# An antibody Fv against a bacterial AraC/XylS-type helix-turn-helix protein

## The starting design and its site

The target is a bacterial HTH AraC/XylS-type domain-containing protein. The binder is an antibody Fv, with heavy (HC) and light (LC) chains each numbered sequentially.

Target sequence: MRCFDSGELKEYGIPNIEQIAEKLGVSKRYLSDTLKKETGKTSSEHLQRYLIDESKNILLNPAKTVSDVAYELGFEYPPYFSRLFKKKEGISPSGYRELYRMN

Starting design: VH: QVQLVQSGAEVKKPGSSVKVSCKASGGSFRRQIFSWVRQAPGQGLEWMGWIVPYDGKTNYAQKFQGRVIITADESSNTAYMELNSLKSEDTAVYYCAKLTPVEDPRNPDFVTFIFDIWGQGTMVTVSS VL: DIVLTQTPLSLPVSLGDQASISCRSSQSLLDKKANESFHWYLQKPGQSPKLLIYKVSDRFSGVPDRFSGSGSGTDFTLKISRVEAEDLGVYFCSQNYQVFGITFGAGTKLELK

Here is the predicted structure of the unmutated complex.
């Protein structure tokens, strides 16, 4: 099993907070403060929801594959991104894209 | 397992409207996709549109755009199809069906949609 | 809209016969990654349609292996190796190359001679 060697989220291929902040163009402090403000905690579940919510807008770009979206958000294992997205949204990233794409 | 039960047969006059209901049981209503498909007597199947109850997103077949309104009510687990300005050509059995995504694990960008569960159908007759 | 043309429209058979139903699409259903959103439904007399074959060749749950689907691009075929009484009805092909443009063929009625 090859996961991240750093950060508190490495065991499941979830990117650490530093990677996510960098990829989203926000400070680590801003991201951490935003998650804490909404819920009073900084758990991996809240980070996962944040990442999945951000992925929805990126998925609508027709030039990006599901893997591209996963990598852009700092996931090292796109299949984990797809499973997490489906768990949180009830539909796969490809299913979401197809239902919500502009033609 | 999901079941779809539709409202009873209706007889309508030209120019009026009809609203057919489709009550879903089993599964998570808001996360399912419901579609309407009609069949004129002795004829084939014609897709009308679908709805995602979660956020109310709809899509209508071009032929029915402007005449069909598809809605969903989470509190009653019921989808509705309303067809306006009825004509004799609208005489048909109207089916609701669950539109279900099917993925391919070998291609994460691929998805297709199937109609895996159908209601019993509702006969709507439009006559003078 | 993508038009699906089924042939024949009526297929009289005897029980135990082989049967073959064709469906032609007005444009290729291959996407850029060689996937095809093409399906077969069966409507038995007095019943709602039911899914039979999806993704060209995959049998839906409970569908006997005497049913097989094949084809690619614009030409698709459903075959029944030995027709049984419960196979009688109308067969529809369907495509959803784009989920906002779903269409069906006109149907092929499989009936006894």
């Amino acid at each position: 099993m090859r996961c991240f060697d750093s950060g508190e989220l490495k065991e499941y291929g979830i990117p650490n907070i530093e990677q996510i902040a960098e990829k989203l163009g926000v400070s680590k402090r801003y991201l951490s403060d935003t998650l804490k403000k909404e819920t009073g905690k900084t758990s991996s579940e809240h980070l996962q929801r944040y990442l999945i919510d951000e992925s929805k807008n990126i998925l609508l770009n027709p030039a990006k594959t599901v893997s591209d979206v996963a990598y852009e958000l700092g996931f090292e294992y796109p299949p984990y991104f797809s499973r997490l997205f489906k768990k949180k949204e009830g539909i796969s990233p490809s299913g979401y894209r197809e239902l919500y794409r502009m033609n | 397992q999901v079941q779809l039960v539709q409202s009873g047969a209706e007889v309508k006059k030209p120019g009026s409207s009809v609203k057919v209901s489709c009550k879903a049981s089993g599964g998570s209503f808001r996360r399912q996709i419901f579609s309407w498909v009609r069949q004129a007597p002795g004829q084939g199947l014609e897709w009308m549109g679908w709805i995602v109850p979660y956020d109310g997103k709809t899509n209508y077949a071009q032929k029915f755009q402007g005449r069909v309104i598809i809605t969903a009510d989470e509190s009653s687990n019921t989808a509705y199809m309303e067809l306006n300005s009825l004509k004799s050509e609208d005489t048909a059995v109207y089916y609701c069906a669950k539109l279900t995504p099917v993925e391919d694990p070998r291609n994460p960008d691929f998805v297709t949609f199937i109609f895996d569960i159908w209601g019993q159908g509702t006969m709507v007759t439009v006559s003078s | 809209d993508i038009v699906l043309t089924q042939t024949p429209l009526s297929l009289p058979v005897s029980l135990g016969d082989q049967a073959s139903i064709s469906c032609r699409s007005s444009q290729s259903l291959l996407d850029k990654k060689a996937n095809e959103s093409f399906h077969w439904y069966l409507q038995k007399p007095g019943q709602s349609p039911k899914l039979l074959i999806y993704k060209v060749s995959d049998r839906f749950s409970g569908v006997p292996d005497r049913f097989s689907g094949s084809g690619s691009g614009t030409d698709f075929t459903l075959k029944i190796s030995r027709v049984e009484a419960e196979d009688l009805g109308v067969y529809f092909c369907s495509q959803n190359y784009q989920v906002f443009g779903i269409t069906f063929g006109a149907g092929t009625k499989l009936e006894l001679k």

The Fv sits on the target's C-terminal helices and adjoining loops. CDR-H3 stretches from target Lys86 across Ser92 to Val66 and Arg97, CDR-H1 and CDR-H2 meet target Glu89, Leu99 and Tyr100, and CDR-L3 reaches the end of the chain. All structures and outcomes here are model predictions, unverified by measurement.

Each mutant is built on and compared with the incumbent, the best design so far. Residues marked HC or LC are the binder's; unmarked ones are the target's.

## CDR-H3 at Lys86

HC p.Glu103Asp shortens a side chain that forms a salt bridge with Lys86, hydrogen-bonds to Ser92 and packs against it. The prediction is tighter binding, and this mutant becomes the incumbent. The aspartate keeps both polar interactions, though the packing on Ser92 goes, as does a backbone hydrogen bond from LC Val99 to Glu98. A shorter acid may make the same bonds while giving up less flexibility.

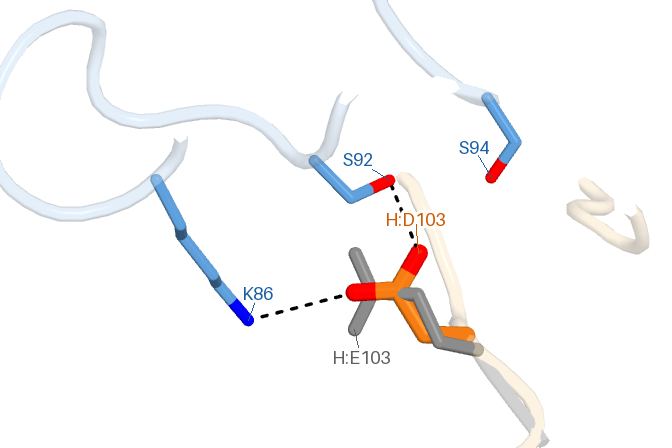
HC p.Glu103Asp beside target Lys86, Ser92 and Ser94, with the old side chain gray, the new one orange and target residues blue. Throughout, dashed lines are the polar contacts of just the one model drawn; the text goes by what most predictions agree on, which may be fewer bonds.

## CDR-L3 at the C-terminus

LC p.Gln98Arg replaces a glutamine that only grazes Arg101 and Asn103. Against the incumbent, predicted binding is about the same, so the substitution is not kept. The arginine brings a like charge near Arg101, and LC Phe100 stops packing on that residue, while HC Pro108 gains contact with Val66. These changes may offset one another.

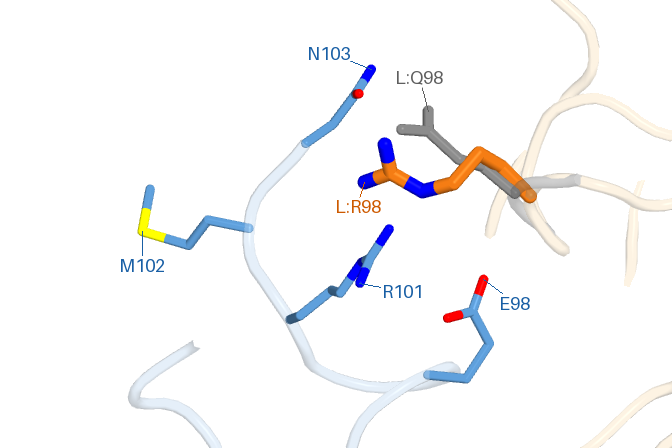
LC p.Gln98Arg with target Glu98, Arg101, Met102 and Asn103.

LC p.Phe100Lys removes a ring that rests on Arg101 and Asn103. Taken alone, this mutant may well bind as tightly as the incumbent, by the model's estimate, and the incumbent stays. The lysine trades the packing for a hydrogen bond to the Arg101 backbone. Either the exchange is even or neither contact is worth much.

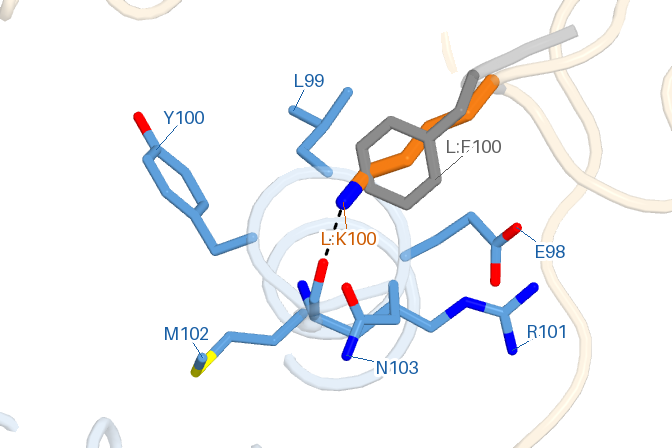
LC p.Phe100Lys with target residues Glu98 through Asn103.

LC p.Phe100Ser takes the same ring off Arg101 and Asn103, leaving a small polar group. It reads as a non-event for predicted binding and is not carried forward. The serine has no stable contact with the target, and HC Pro108 again settles on Val66. With phenylalanine, lysine and serine performing alike, the position probably contributes little.

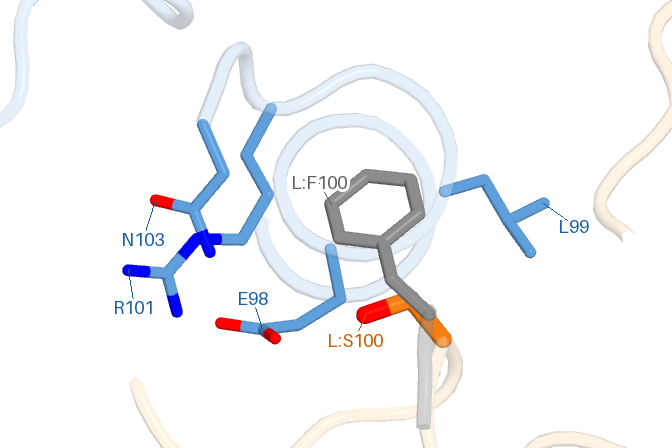
LC p.Phe100Ser with target Glu98, Leu99, Arg101 and Asn103.

## Heavy-chain aspartates at Arg97 and Tyr100

HC p.Asp109Ile replaces a CDR-H3 acid that packs on Thr65 and Val66, hydrogen-bonds to the Val66 backbone and forms a salt bridge with Arg97. The mutant is predicted to engage the target far less strongly than the incumbent and is dropped. The model cannot place it reliably, so its contacts are unknown. Isoleucine supplies neither charge nor side-chain hydrogen bonds, which likely removes an anchor.

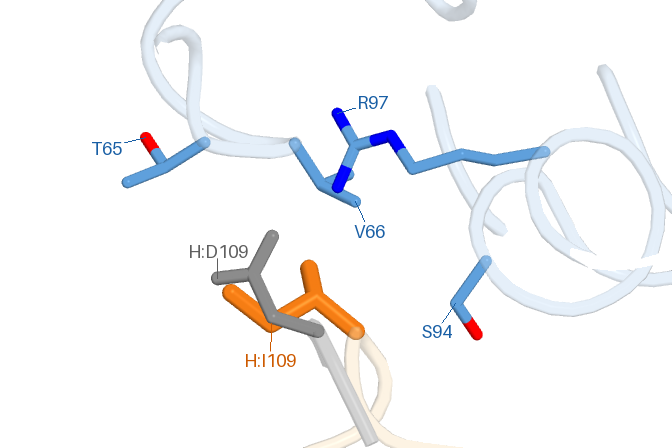
HC p.Asp109Ile overlaid on the incumbent's pose, with target Thr65, Val66, Ser94 and Arg97.

HC p.Asp55Leu, in CDR-H2, replaces a residue that hydrogen-bonds to Tyr100 and lies against it. The prediction is much looser binding, and the incumbent stays. The leucine merely brushes Tyr96 and Leu99. HC Val52 gains contact with Leu99, but LC Val99 loses it and LC Phe100 leaves Arg101. The polar bond to Tyr100 may help position the whole Fv.

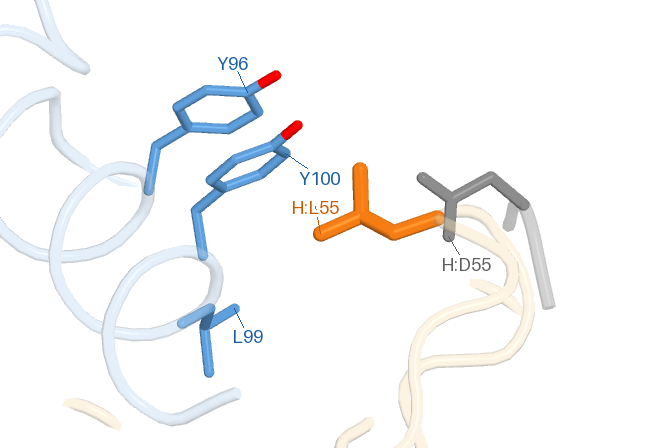
HC p.Asp55Leu with target Tyr96, Leu99 and Tyr100.

## CDR-L1 and CDR-H1

LC p.Lys33Tyr changes a CDR-L1 lysine that has no persistent contact with the target. Against the incumbent, the mutant is predicted to bind more tightly, and it takes over, carrying HC p.Glu103Asp with it. The tyrosine packs on Arg97 and hydrogen-bonds to it. CDR-H3 gains too: HC Pro108 meets Val66, HC Asp109 adds a backbone hydrogen bond to Arg97, and HC Phe113 reaches Gly95. An aromatic ring with a hydroxyl plausibly suits the arginine better than another positive charge, and may steady it for HC Asp109.

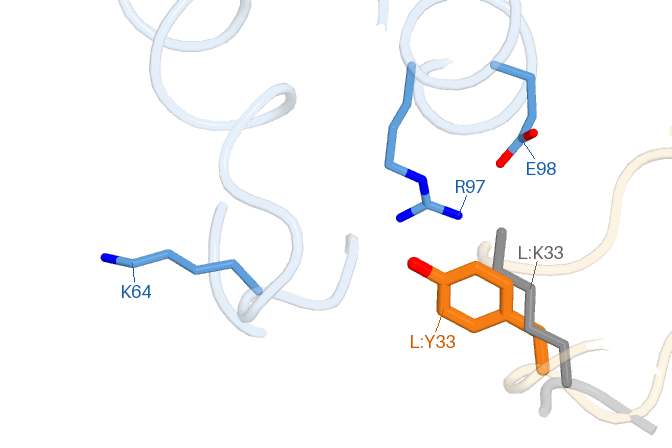
LC p.Lys33Tyr with target Lys64, Arg97 and Glu98.

HC p.Ile33Pro alters a CDR-H1 residue that packs on Leu99. On its own, it is expected to leave binding about level with the incumbent, and it is not kept. Proline still touches Leu99. Nearby, HC Arg30 gains a hydrogen bond to the Lys88 backbone, and HC Arg31 packs on Ile91 but comes near the like-charged Lys56. The nonpolar contact seems to survive, with the other shifts roughly cancelling.

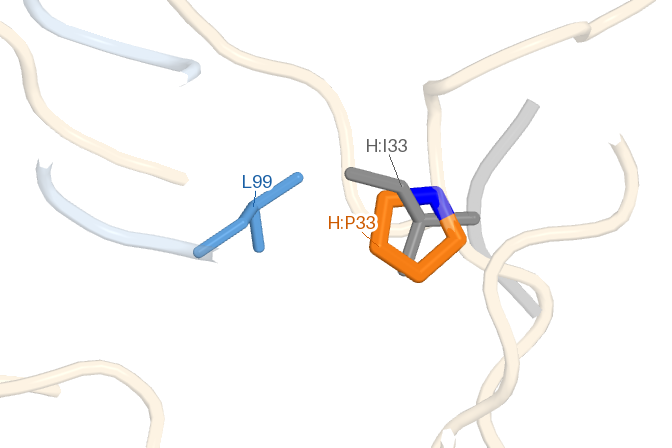
HC p.Ile33Pro with target Leu99.

## CDR-H3 and CDR-L3 around the site

HC p.Arg106Asp reverses the charge of a CDR-H3 residue with no lasting hold on the target. It amounts to neither gain nor loss in predicted binding, and the incumbent stays. The aspartate finds no partner either, so charge here probably matters little.

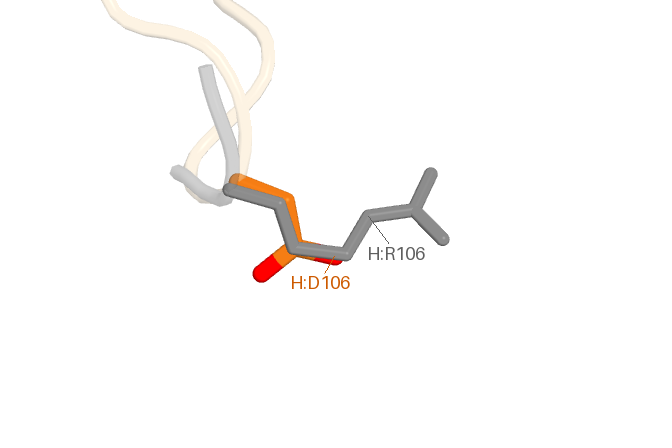
HC p.Arg106Asp, with no target residue near enough to be drawn.

LC p.Phe100Ser returns, now alongside LC Tyr33, again removing the ring that lies on Arg101 and Asn103. The modelled mutant engages the target about as strongly as the incumbent and is set aside. The serine once more makes no stable contact, which suggests the ring is dispensable in either background.

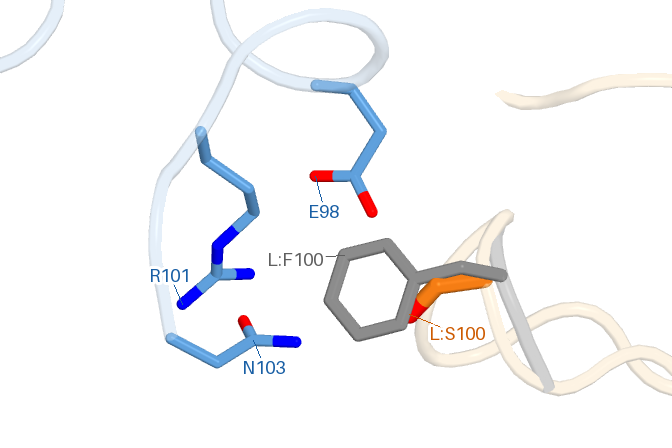
LC p.Phe100Ser with target Glu98, Arg101 and Asn103.

HC p.Asp103Tyr replaces the acid that pairs with Lys86 and hydrogen-bonds to Ser92. The prediction is far looser binding, and the mutant is dropped. No trustworthy pose emerges. Since aspartate and glutamate both bridge to Lys86, the lost charge is a likely cause, though the ring's bulk may also count.

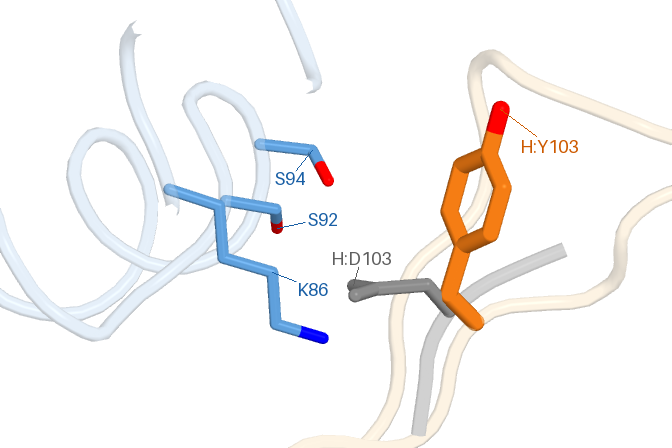
HC p.Asp103Tyr overlaid on the incumbent's pose, with target Lys86, Ser92 and Ser94.

LC p.Val99Ile enlarges a residue that rests on Leu99. Against the incumbent, computed binding comes out about the same, so valine stays. The isoleucine packs on Glu98 as well as Leu99. There seems to be room for the extra carbon but little reward for it.

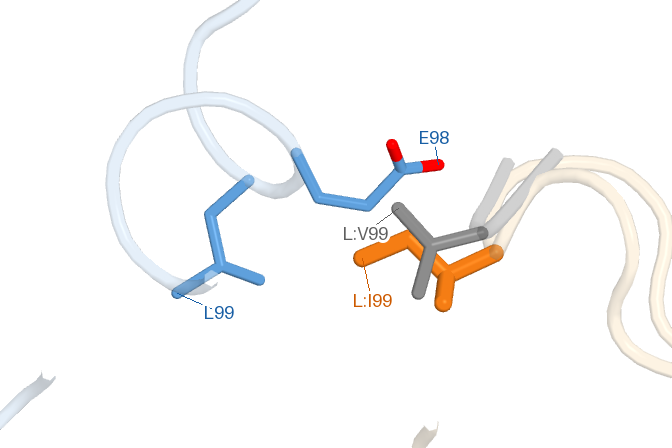
LC p.Val99Ile with target Glu98 and Leu99.

## CDR-H3 along the Ser94 to Leu99 helix

HC p.Val111Asn puts an amide in place of a valine that packs on Ser94, Gly95 and Glu98. Taken alone, this mutant may well bind far less tightly than the incumbent, according to the model, and it is dropped. The asparagine still touches Ser94 and Gly95, but loses Glu98 and gains no hydrogen bond. Pressing a polar group against the helix without a partner probably costs more in lost solvation than it returns.

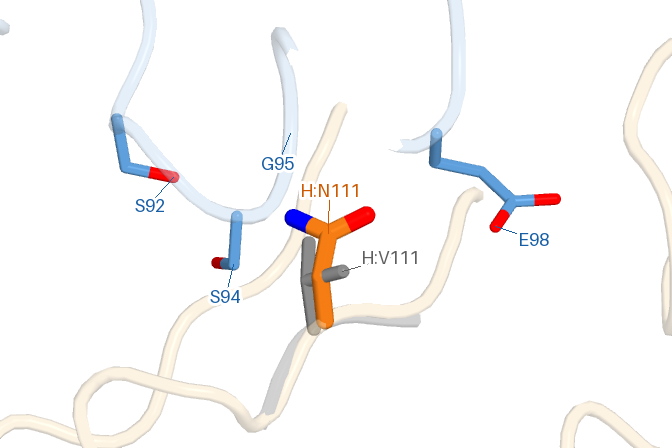
HC p.Val111Asn with target Ser92, Ser94, Gly95 and Glu98.

HC p.Asp109Ala trims the acid that packs on Thr65 and Val66, bonds to the Val66 backbone, and holds Arg97 by salt bridge and backbone hydrogen bond. This is a large loss for predicted binding, and the incumbent stays. The model again settles on no dependable pose. Small alanine and bulkier isoleucine both fare badly, which points to the missing carboxylate more than to size.

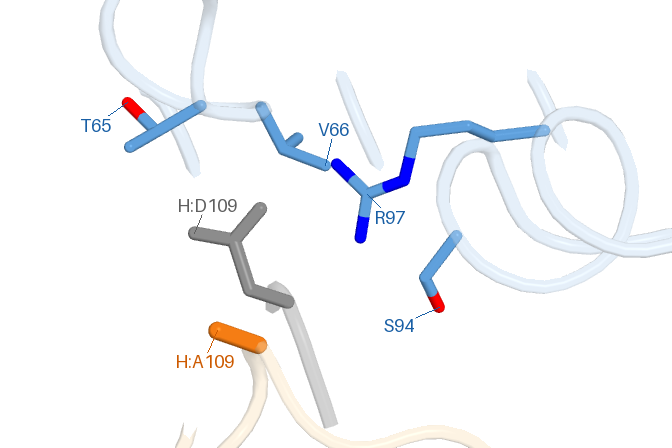
HC p.Asp109Ala overlaid on the incumbent's pose, with target Thr65, Val66, Ser94 and Arg97.

HC p.Phe113Trp enlarges a ring that lies on Gly95, Glu98 and Leu99. The mutant is predicted to engage the target much less strongly than the incumbent and is not kept. The tryptophan retains those contacts, reaches Ile91 and hydrogen-bonds to Glu98. However, HC Asp109 loses its backbone bond to Arg97, LC Tyr33 stops packing on Arg97, and LC Lys32 loses a hydrogen bond to the Pro62 backbone. The larger ring may shift the Fv, so that local gains cost contacts elsewhere.

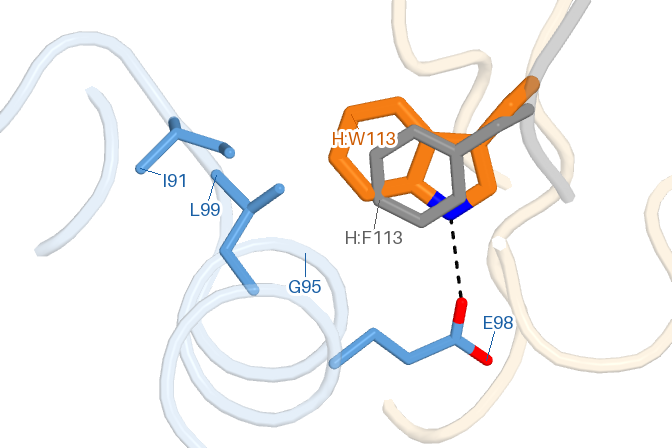
HC p.Phe113Trp with target Ile91, Gly95, Glu98 and Leu99.

## The resulting design

The best design overall is HC p.Glu103Asp + LC p.Lys33Tyr. It is predicted to bind more tightly than the starting design, with moderate confidence in the modelled interface.

Final design: VH: QVQLVQSGAEVKKPGSSVKVSCKASGGSFRRQIFSWVRQAPGQGLEWMGWIVPYDGKTNYAQKFQGRVIITADESSNTAYMELNSLKSEDTAVYYCAKLTPVDDPRNPDFVTFIFDIWGQGTMVTVSS VL: DIVLTQTPLSLPVSLGDQASISCRSSQSLLDKYANESFHWYLQKPGQSPKLLIYKVSDRFSGVPDRFSGSGSGTDFTLKISRVEAEDLGVYFCSQNYQVFGITFGAGTKLELK

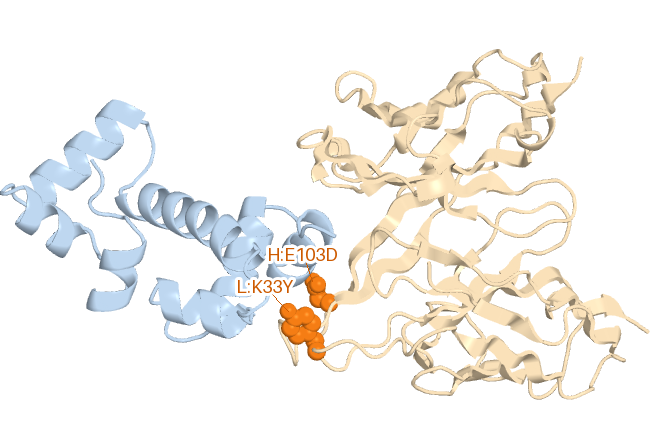
The whole final complex, with the target pale blue, the binder pale orange and the side chains of HC p.Glu103Asp + LC p.Lys33Tyr as orange spheres.

## What the target wants from a binder

The predictions favor acids facing Lys86 and Arg97: aspartate at HC 103, where it outperforms glutamate, and at HC 109. Arg97 also rewards a tyrosine at LC 33, and Tyr100 appears to need a hydrogen-bonding partner such as HC Asp55. Along the helix from Ser94 to Leu99, they favor nonpolar side chains of fitting size, valine at HC 111 and phenylalanine at HC 113.

HC 33, HC 106 and LC 98 to 100 tolerate the substitutions tried, without predicted benefit. The changes to avoid are trading the aspartates at HC 55, 103 or 109 for nonpolar or aromatic residues, placing an unpaired polar group at HC 111, and enlarging the ring at HC 113.